The target is SirA, a sporulation inhibitor of replication protein from Bacillaceae.

Target sequence: MREYNIYIIKDDVANDYYGLEAKLFQLFEENRRAKGYLKEVTDQQIRFIIKPVAIGSLDKFIRQQLQDVEGYSCMGNKHFIIMDEMNSQSGLYLDREHITLFSEGAYDAEACFFEVLRKFHPYFMAIDFVHKRYGWLRPIKSLEFVQYP

Starting binder sequence: SPIDIIMDAQKEFKDHPLIRNFLFALFLFLLPPDQDAEDKILRLVEKLRRRYPKKKKEVEEVEKLAKELFKAKTDKEKEEILEKIVSTFRKIAQ

The predicted pose of the binder on its target:
Amino acid sequence: MREYNIYIIKDDVANDYYGLEAKLFQLFEENRRAKGYLKEVTDQQIRFIIKPVAIGSLDKFIRQQLQDVEGYSCMGNKHFIIMDEMNSQSGLYLDREHITLFSEGAYDAEACFFEVLRKFHPYFMAIDFVHKRYGWLRPIKSLEFVQYP
Amino acid sequence: SPIDIIMDAQKEFKDHPLIRNFLFALFLFLLPPDQDAEDKILRLVEKLRRRYPKKKKEVEEVEKLAKELFKAKTDKEKEEILEKIVSTFRKIAQ
């Protein structure tokens, strides 16, 4: 079983901190285990770097993109893909601060959700805290060309 | 504390995305310092130069102070340097 927290990172942070995903992950990891002052500080830093999820717009977009996909269903703000032939299933839950994605079996179902999400916004960062895996759903291609004469 | 100075400054510069992003890089540096965090801060100095071309001396001062921060050993030293960085950002943001 796999569980991902998926955040929308602000445009300037995503572009400026490309290549420093490990430091961004460290911030989220510290926040998860922190208490007291460190929890408050890391909460504020996370809020400074993320964009709120546009739940209504994203919910509509997911339904529109997946309406003809076999095994897709939704109930309220929850979305499901079940692919019995692939032994793959995934559930996606929308919240204002992040998306939660659960996955079982093969990667086919979660890949469908990832495909939809990267069409919606360029700067989704997915974090699997249990397996210490993280990354962008879409490649960030903004390059900083600063040269000294 | 060094963290408190950064947090207060982020509120003060909420409408200046590049300065706020620089302050975030300083926060990441204080979460165990490493060469990648130092390199990021110095790359952001170059962005500051481009964004504020009429504040060249002030941006050079921020760069100098950041390099001093990399070498600081005590929280008191870090606080003093960070207060100077924030003061210089006030001049840049005018």

All structures and outcomes here are computed predictions, and no binding was measured.

Q: What does Leu28→Tyr, in the binder's second helix, do to the starting design?

A: The variant is predicted to bind more weakly, so Leu28 stays. Leucine rests against the target's Tyr17 and Lys23 and makes a backbone hydrogen bond to Lys23. Tyrosine gives no reliable binding arrangement, perhaps because its larger, polar-tipped ring fits poorly here.

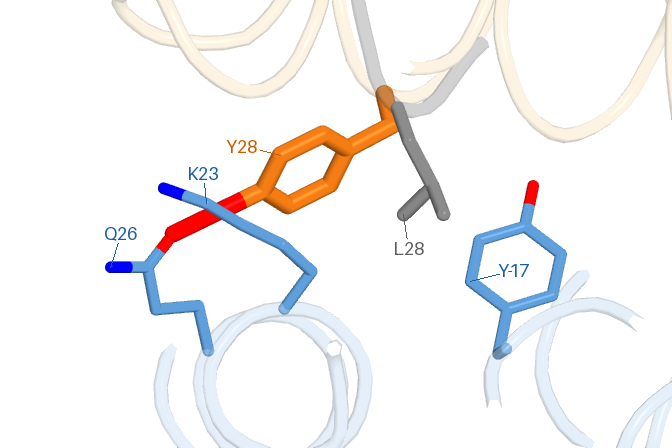
Binder Leu28→Tyr, with the old side chain in gray, the new one in orange and target Tyr17, Lys23 and Gln26 in blue. Only one of the repeated predictions is pictured each time, with dashes for its possible hydrogen bonds; the text goes by what most predictions agree on, which may be fewer bonds.

Q: How does Gln10→Ile, in the binder's first helix, fare?

A: It is predicted to bind more weakly and is dropped. Glutamine hydrogen-bonds to target Gln45 and touches target Phe48. Isoleucine's side chain cannot form that bond, which may be why the binder's placement becomes uncertain.

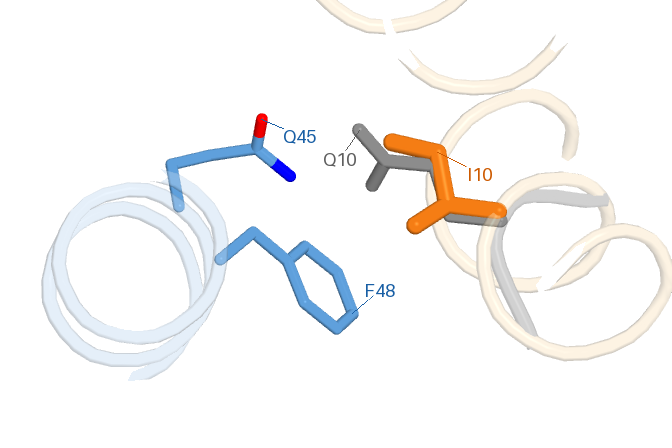
Binder Gln10→Ile, overlaid on the earlier design's pose, with target Gln45 and Phe48.

Q: What follows from Phe27→Lys in the binder's second helix?

A: Weaker binding is predicted, and Phe27 remains. Its ring lies against target Val41 and Gln45, whereas the lysine variant cannot be placed with confidence. A charged side chain probably suits the greasy surface of that valine poorly.

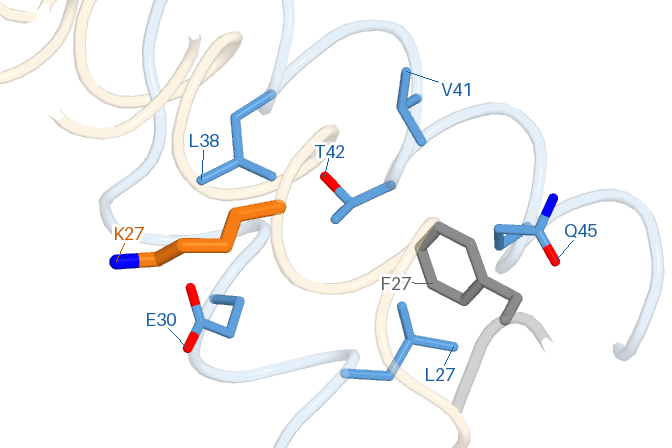
Binder Phe27→Lys, overlaid on the earlier design's pose, with target residues including Val41, Thr42 and Gln45.

Q: What is the effect of Lys40→Gln in the binder's third helix?

A: This variant is predicted to bind much more tightly and becomes the best design so far. Lysine touches only Leu20 on the target. Glutamine keeps that contact, adds target Tyr17 and hydrogen-bonds to the backbone of target Asp16, so its neutral amide plausibly anchors the helix. Elsewhere, target Phe48 trades contact with binder Gln10 for binder Phe24, and binder Leu28 loses its backbone hydrogen bond.

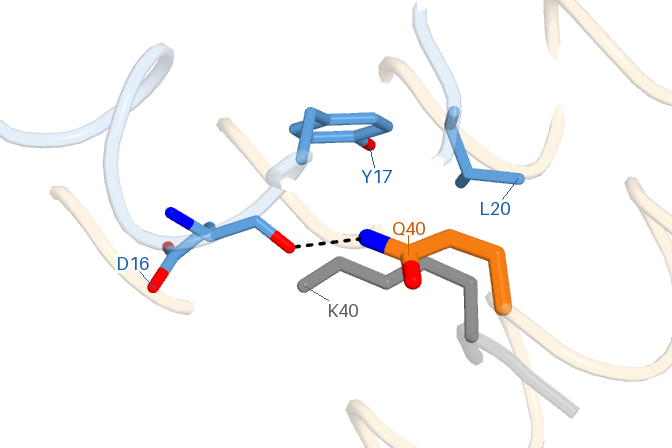
Binder Lys40→Gln with target Asp16, Tyr17 and Leu20.

Q: With Gln40 in the binder, what does Ile3→Leu in its first helix do?

A: Predicted binding is about the same, and Ile3 stays. Isoleucine sits against target Val41, while leucine only grazes target Tyr37 and Val41. New contacts may compensate: binder Asp4 leans on target Tyr37, and binder Arg51 hydrogen-bonds to the backbone of target Pro149.

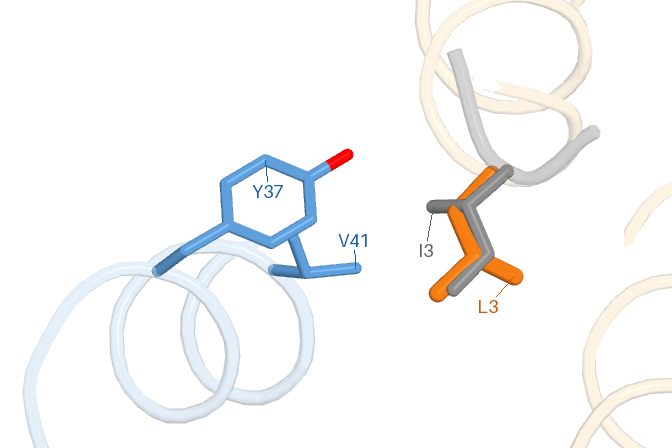
Binder Ile3→Leu with target Tyr37 and Val41.

Q: How does the binder respond to Asp36→Arg in its third helix?

A: It is predicted to bind much more weakly, so the swap is discarded. Both side chains touch target Lys23, but arginine brings a positive charge to that positive lysine, making repulsion a likely cause. Binder Ala25 and Leu28 also lose their packing against target Tyr17.

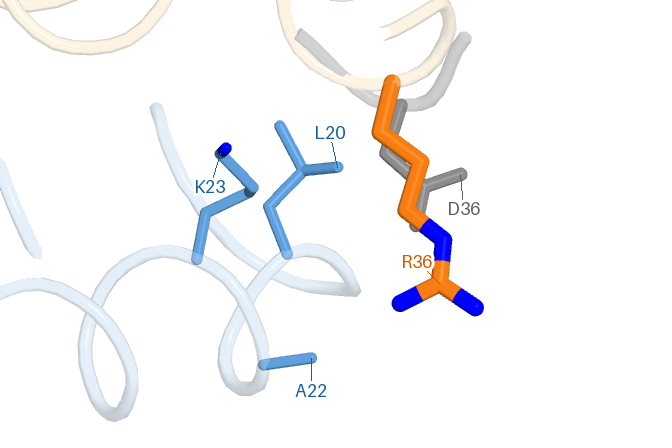
Binder Asp36→Arg with target Leu20, Ala22 and Lys23.

Q: What happens with Gln40→Arg, also in the binder's third helix?

A: Binding is predicted to be much weaker, and Gln40 is retained. Arginine still contacts target Tyr17 and Leu20 but lacks the hydrogen bond to the backbone of target Asp16. Binder Asn21 and Asp34 also stop packing against target Tyr17 and Lys23, respectively. Since lysine and arginine both trail glutamine, this position seems to favor the backbone bond, the absence of positive charge, or both.

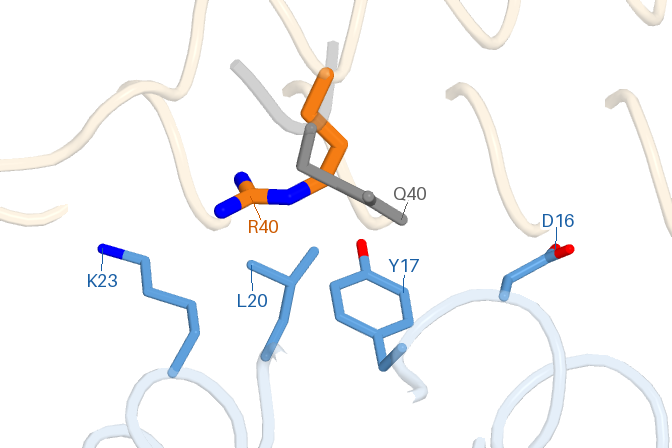
Binder Gln40→Arg with target Asp16, Tyr17, Leu20 and Lys23.

Q: What comes of Ala25→Arg in the binder's second helix?

A: The variant is predicted to bind much more weakly and is set aside. Like alanine, arginine touches target Tyr17 and makes a backbone hydrogen bond to it, but its charge lands near target Lys23. Binder Leu28 loses contact with that lysine, and binder Gln40 loses its hold on target Asp16 and Tyr17. Repulsion and bulk probably unsettle these neighbors.

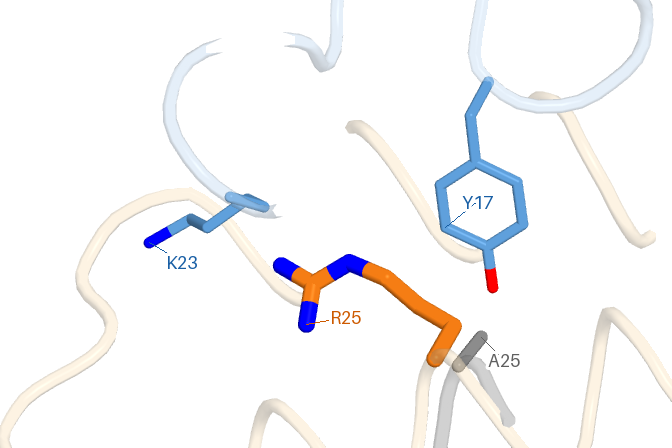
Binder Ala25→Arg with target Tyr17 and Lys23.

Q: How does Ile3→Tyr, in the binder's first helix, compare with the best design so far?

A: It is predicted to bind about as tightly and is not adopted. Tyrosine keeps isoleucine's contact with target Val41 and adds target Tyr37. Binder Ser1 also reaches Tyr37, and binder Phe27 meets target Thr42, yet the extra contacts bring no clear benefit.

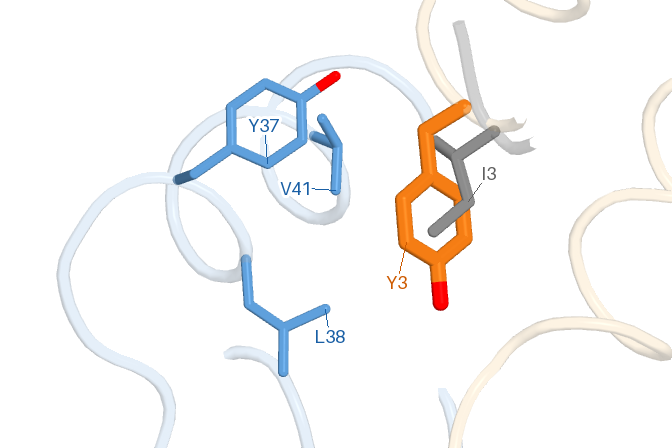
Binder Ile3→Tyr with target Tyr37, Leu38 and Val41.

Q: What about Asp4→Ala, one position along the same binder helix?

A: The prediction is much weaker binding, so Asp4 stays. Aspartate hydrogen-bonds to target Tyr37, which alanine hardly reaches. A carboxylate is a good partner for a tyrosine hydroxyl, and losing this bond is the likeliest explanation.

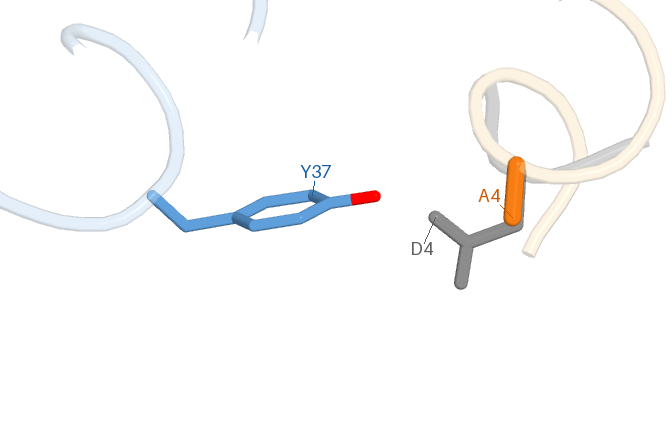
Binder Asp4→Ala with target Tyr37.

Q: What does Lys47→Ile do in the binder's third helix?

A: This variant is predicted to bind more weakly and is not kept. Lysine's salt bridge with target Asp16 gives way to packing against target Tyr148, and binder Leu44 also loses contact with Asp16. Binder Pro17 and Asn21 gain contacts with target Tyr148, and binder Ile3 with target Tyr37, but these apparently cannot replace the charge pair.

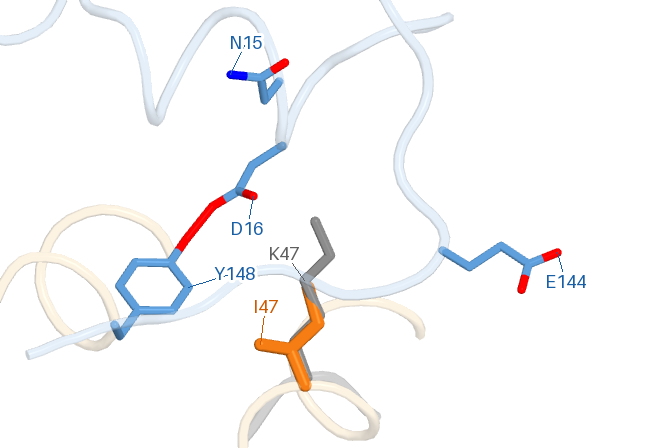
Binder Lys47→Ile with target Asn15, Asp16, Glu144 and Tyr148.

Q: How does Arg20→Gly, in the binder's second helix, fare?

A: It is predicted to bind more tightly, and Gly20 joins Gln40 in the best design so far. Arginine forms a salt bridge with target Asp12 and touches target Phe48, but lies near the target's positive Lys10. Glycine merely brushes Phe48. Binder Asp36 gains contact with target Leu20, while binder Asn21 lets go of target Asp16 and Tyr17. Relief of repulsion may outweigh the losses, though the contacts alone do not settle this.

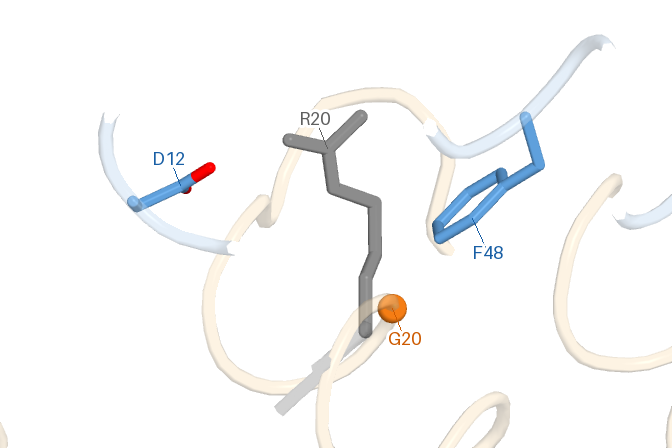
Binder Arg20→Gly with target Asp12 and Phe48.

Q: What does the first-helix swap Gln10→Ile do now that the binder carries Gly20 and Gln40?

A: The variant is predicted to bind much more weakly, so Gln10 remains. Glutamine again bonds to target Gln45 and touches target Phe48, and isoleucine again leaves no dependable binding arrangement. Setbacks in two backgrounds suggest that the polar amide matters.

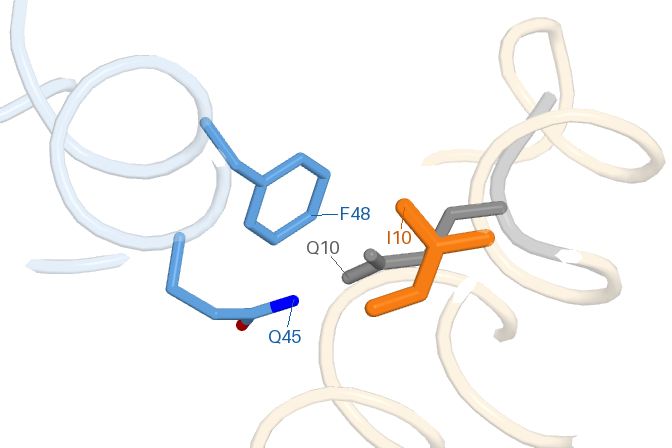
Binder Gln10→Ile with target Gln45 and Phe48.

Q: What results from Asp36→Leu in the binder's third helix?

A: Predicted binding weakens, and Asp36 is kept. Aspartate now rests on target Leu20, whereas leucine lies against target Lys23. Binder Asn21 shifts its hydrogen bonding from target Asp12 to Asp16 and Tyr17, and binder Ala25 gains a backbone bond to that tyrosine. With both leucine and arginine falling behind, a negative charge near target Lys23 appears useful.

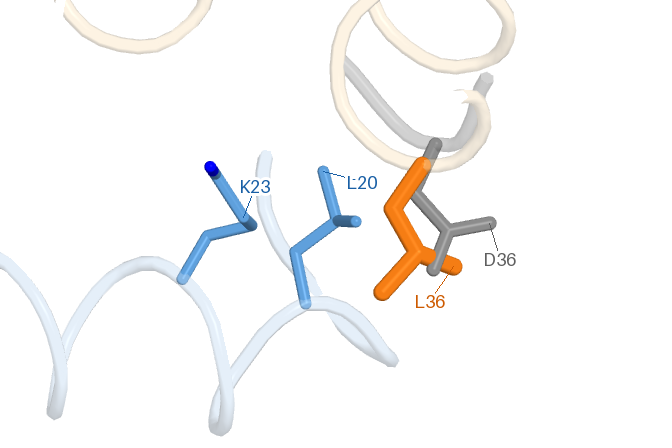
Binder Asp36→Leu with target Leu20 and Lys23.

Q: How does Ile3→Tyr, in the first helix, fare in the binder carrying Gly20?

A: Predicted binding is essentially unchanged, so Ile3 stays. Both residues contact target Tyr37 and Val41. Binder Ser1 gains packing against Tyr37, and binder Asn21 exchanges target Asp12 for Asp16 and Tyr17. Position 3 seems to accept several sizable hydrophobic side chains.

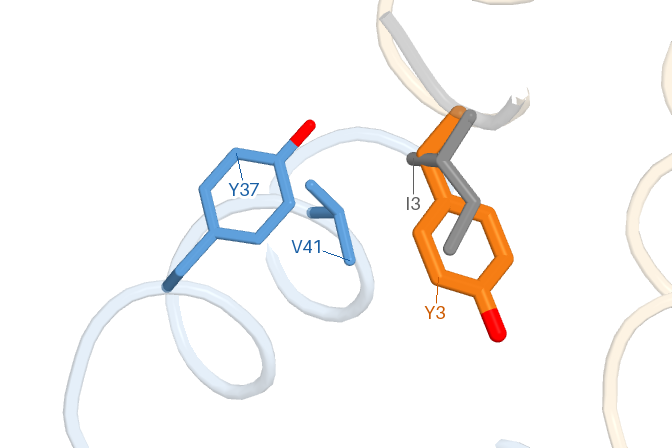
Binder Ile3→Tyr with target Tyr37 and Val41.

Q: What is the effect of Pro32→Ser, in the loop between the binder's second and third helices?

A: The variant is predicted to bind more tightly and becomes the best design so far. Proline simply rests against target Gln26. Serine hydrogen-bonds to it and makes a backbone hydrogen bond to target Lys23, while binder Leu31 gains contact with target Glu30. A hydroxyl and a freer backbone probably help the loop match this polar patch.

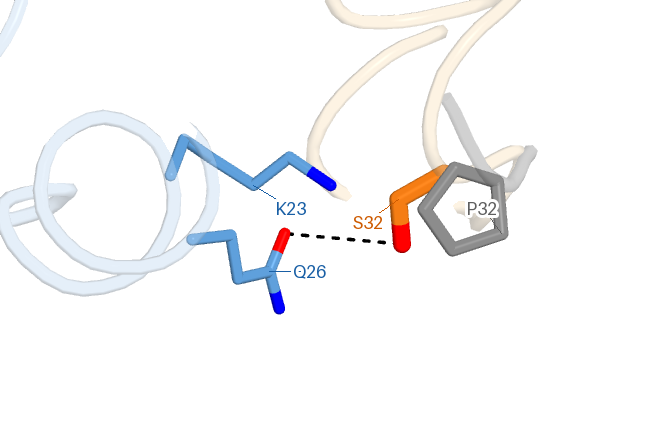
Binder Pro32→Ser with target Lys23 and Gln26.

Q: What happens with Phe27→Val in the binder's second helix?

A: It is predicted to bind about equally well, and Phe27 is retained. The ring contacts target Val41, Thr42 and Gln45, while valine reaches only Gln45. Binder Leu31 loses target Leu27 and Glu30, and binder Asp4 gains packing against target Tyr37. The contacts do not explain why so little changes, but the contrast with lysine suggests that nonpolar character matters more than size.

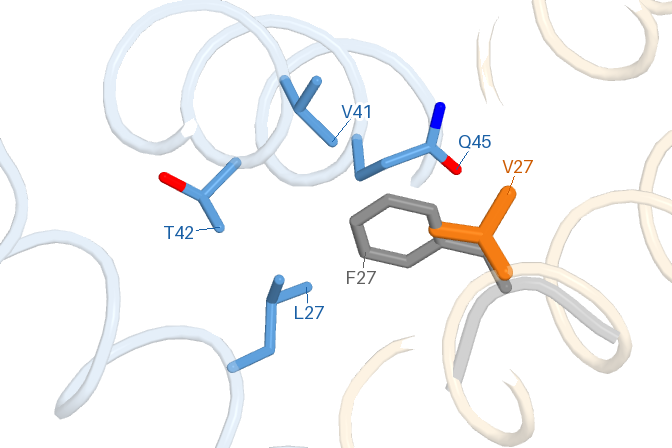
Binder Phe27→Val with target Leu27, Val41, Thr42 and Gln45.

The best design overall carries Arg20→Gly, Pro32→Ser and Lys40→Gln. It is predicted to bind much more tightly than the starting binder, and its interface is modelled with confidence.

Final binder sequence: SPIDIIMDAQKEFKDHPLIGNFLFALFLFLLSPDQDAEDQILRLVEKLRRRYPKKKKEVEEVEKLAKELFKAKTDKEKEEILEKIVSTFRKIAQ

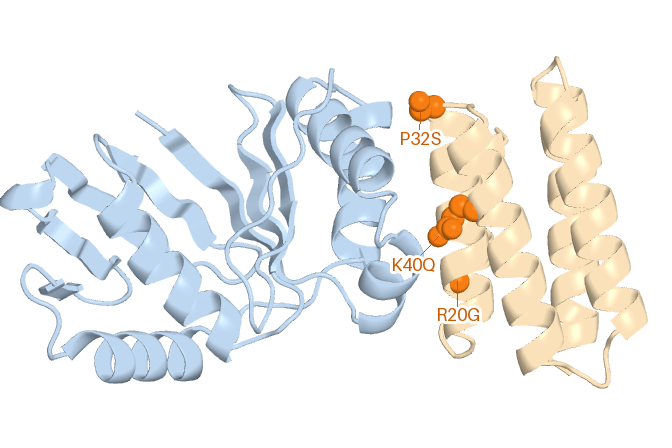
The whole final complex, with the target in pale blue, the binder in pale orange and the side chains that differ from the start as orange spheres.

Against SirA, the predictions favor a nonpolar core with well-placed polar groups around it. Binder Phe24, which was never varied, lies against target Tyr17, Leu24, Leu27, Gln45, Phe48 and Ile49, and binder Ile3, Met7, Phe27, Leu28 and Leu31 extend the packing. Binder position 3 accepts isoleucine, leucine or tyrosine, position 27 accepts phenylalanine or valine, and position 28 prefers leucine to tyrosine.

The favored polar residues on the binder are Asp4 for target Tyr37, Gln10 for target Gln45, Ser32 for target Lys23 and Gln26, Gln40 for the backbone of target Asp16, and Lys47 for that aspartate's charge. Aspartate is also preferred at binder position 36.

The predictions disfavor nonpolar swaps at binder positions 4, 10, 36 and 47. They also disfavor long, positive side chains at binder positions 20, 27 and 40, and at 25 and 36, where the charge would sit beside the target's Lys23.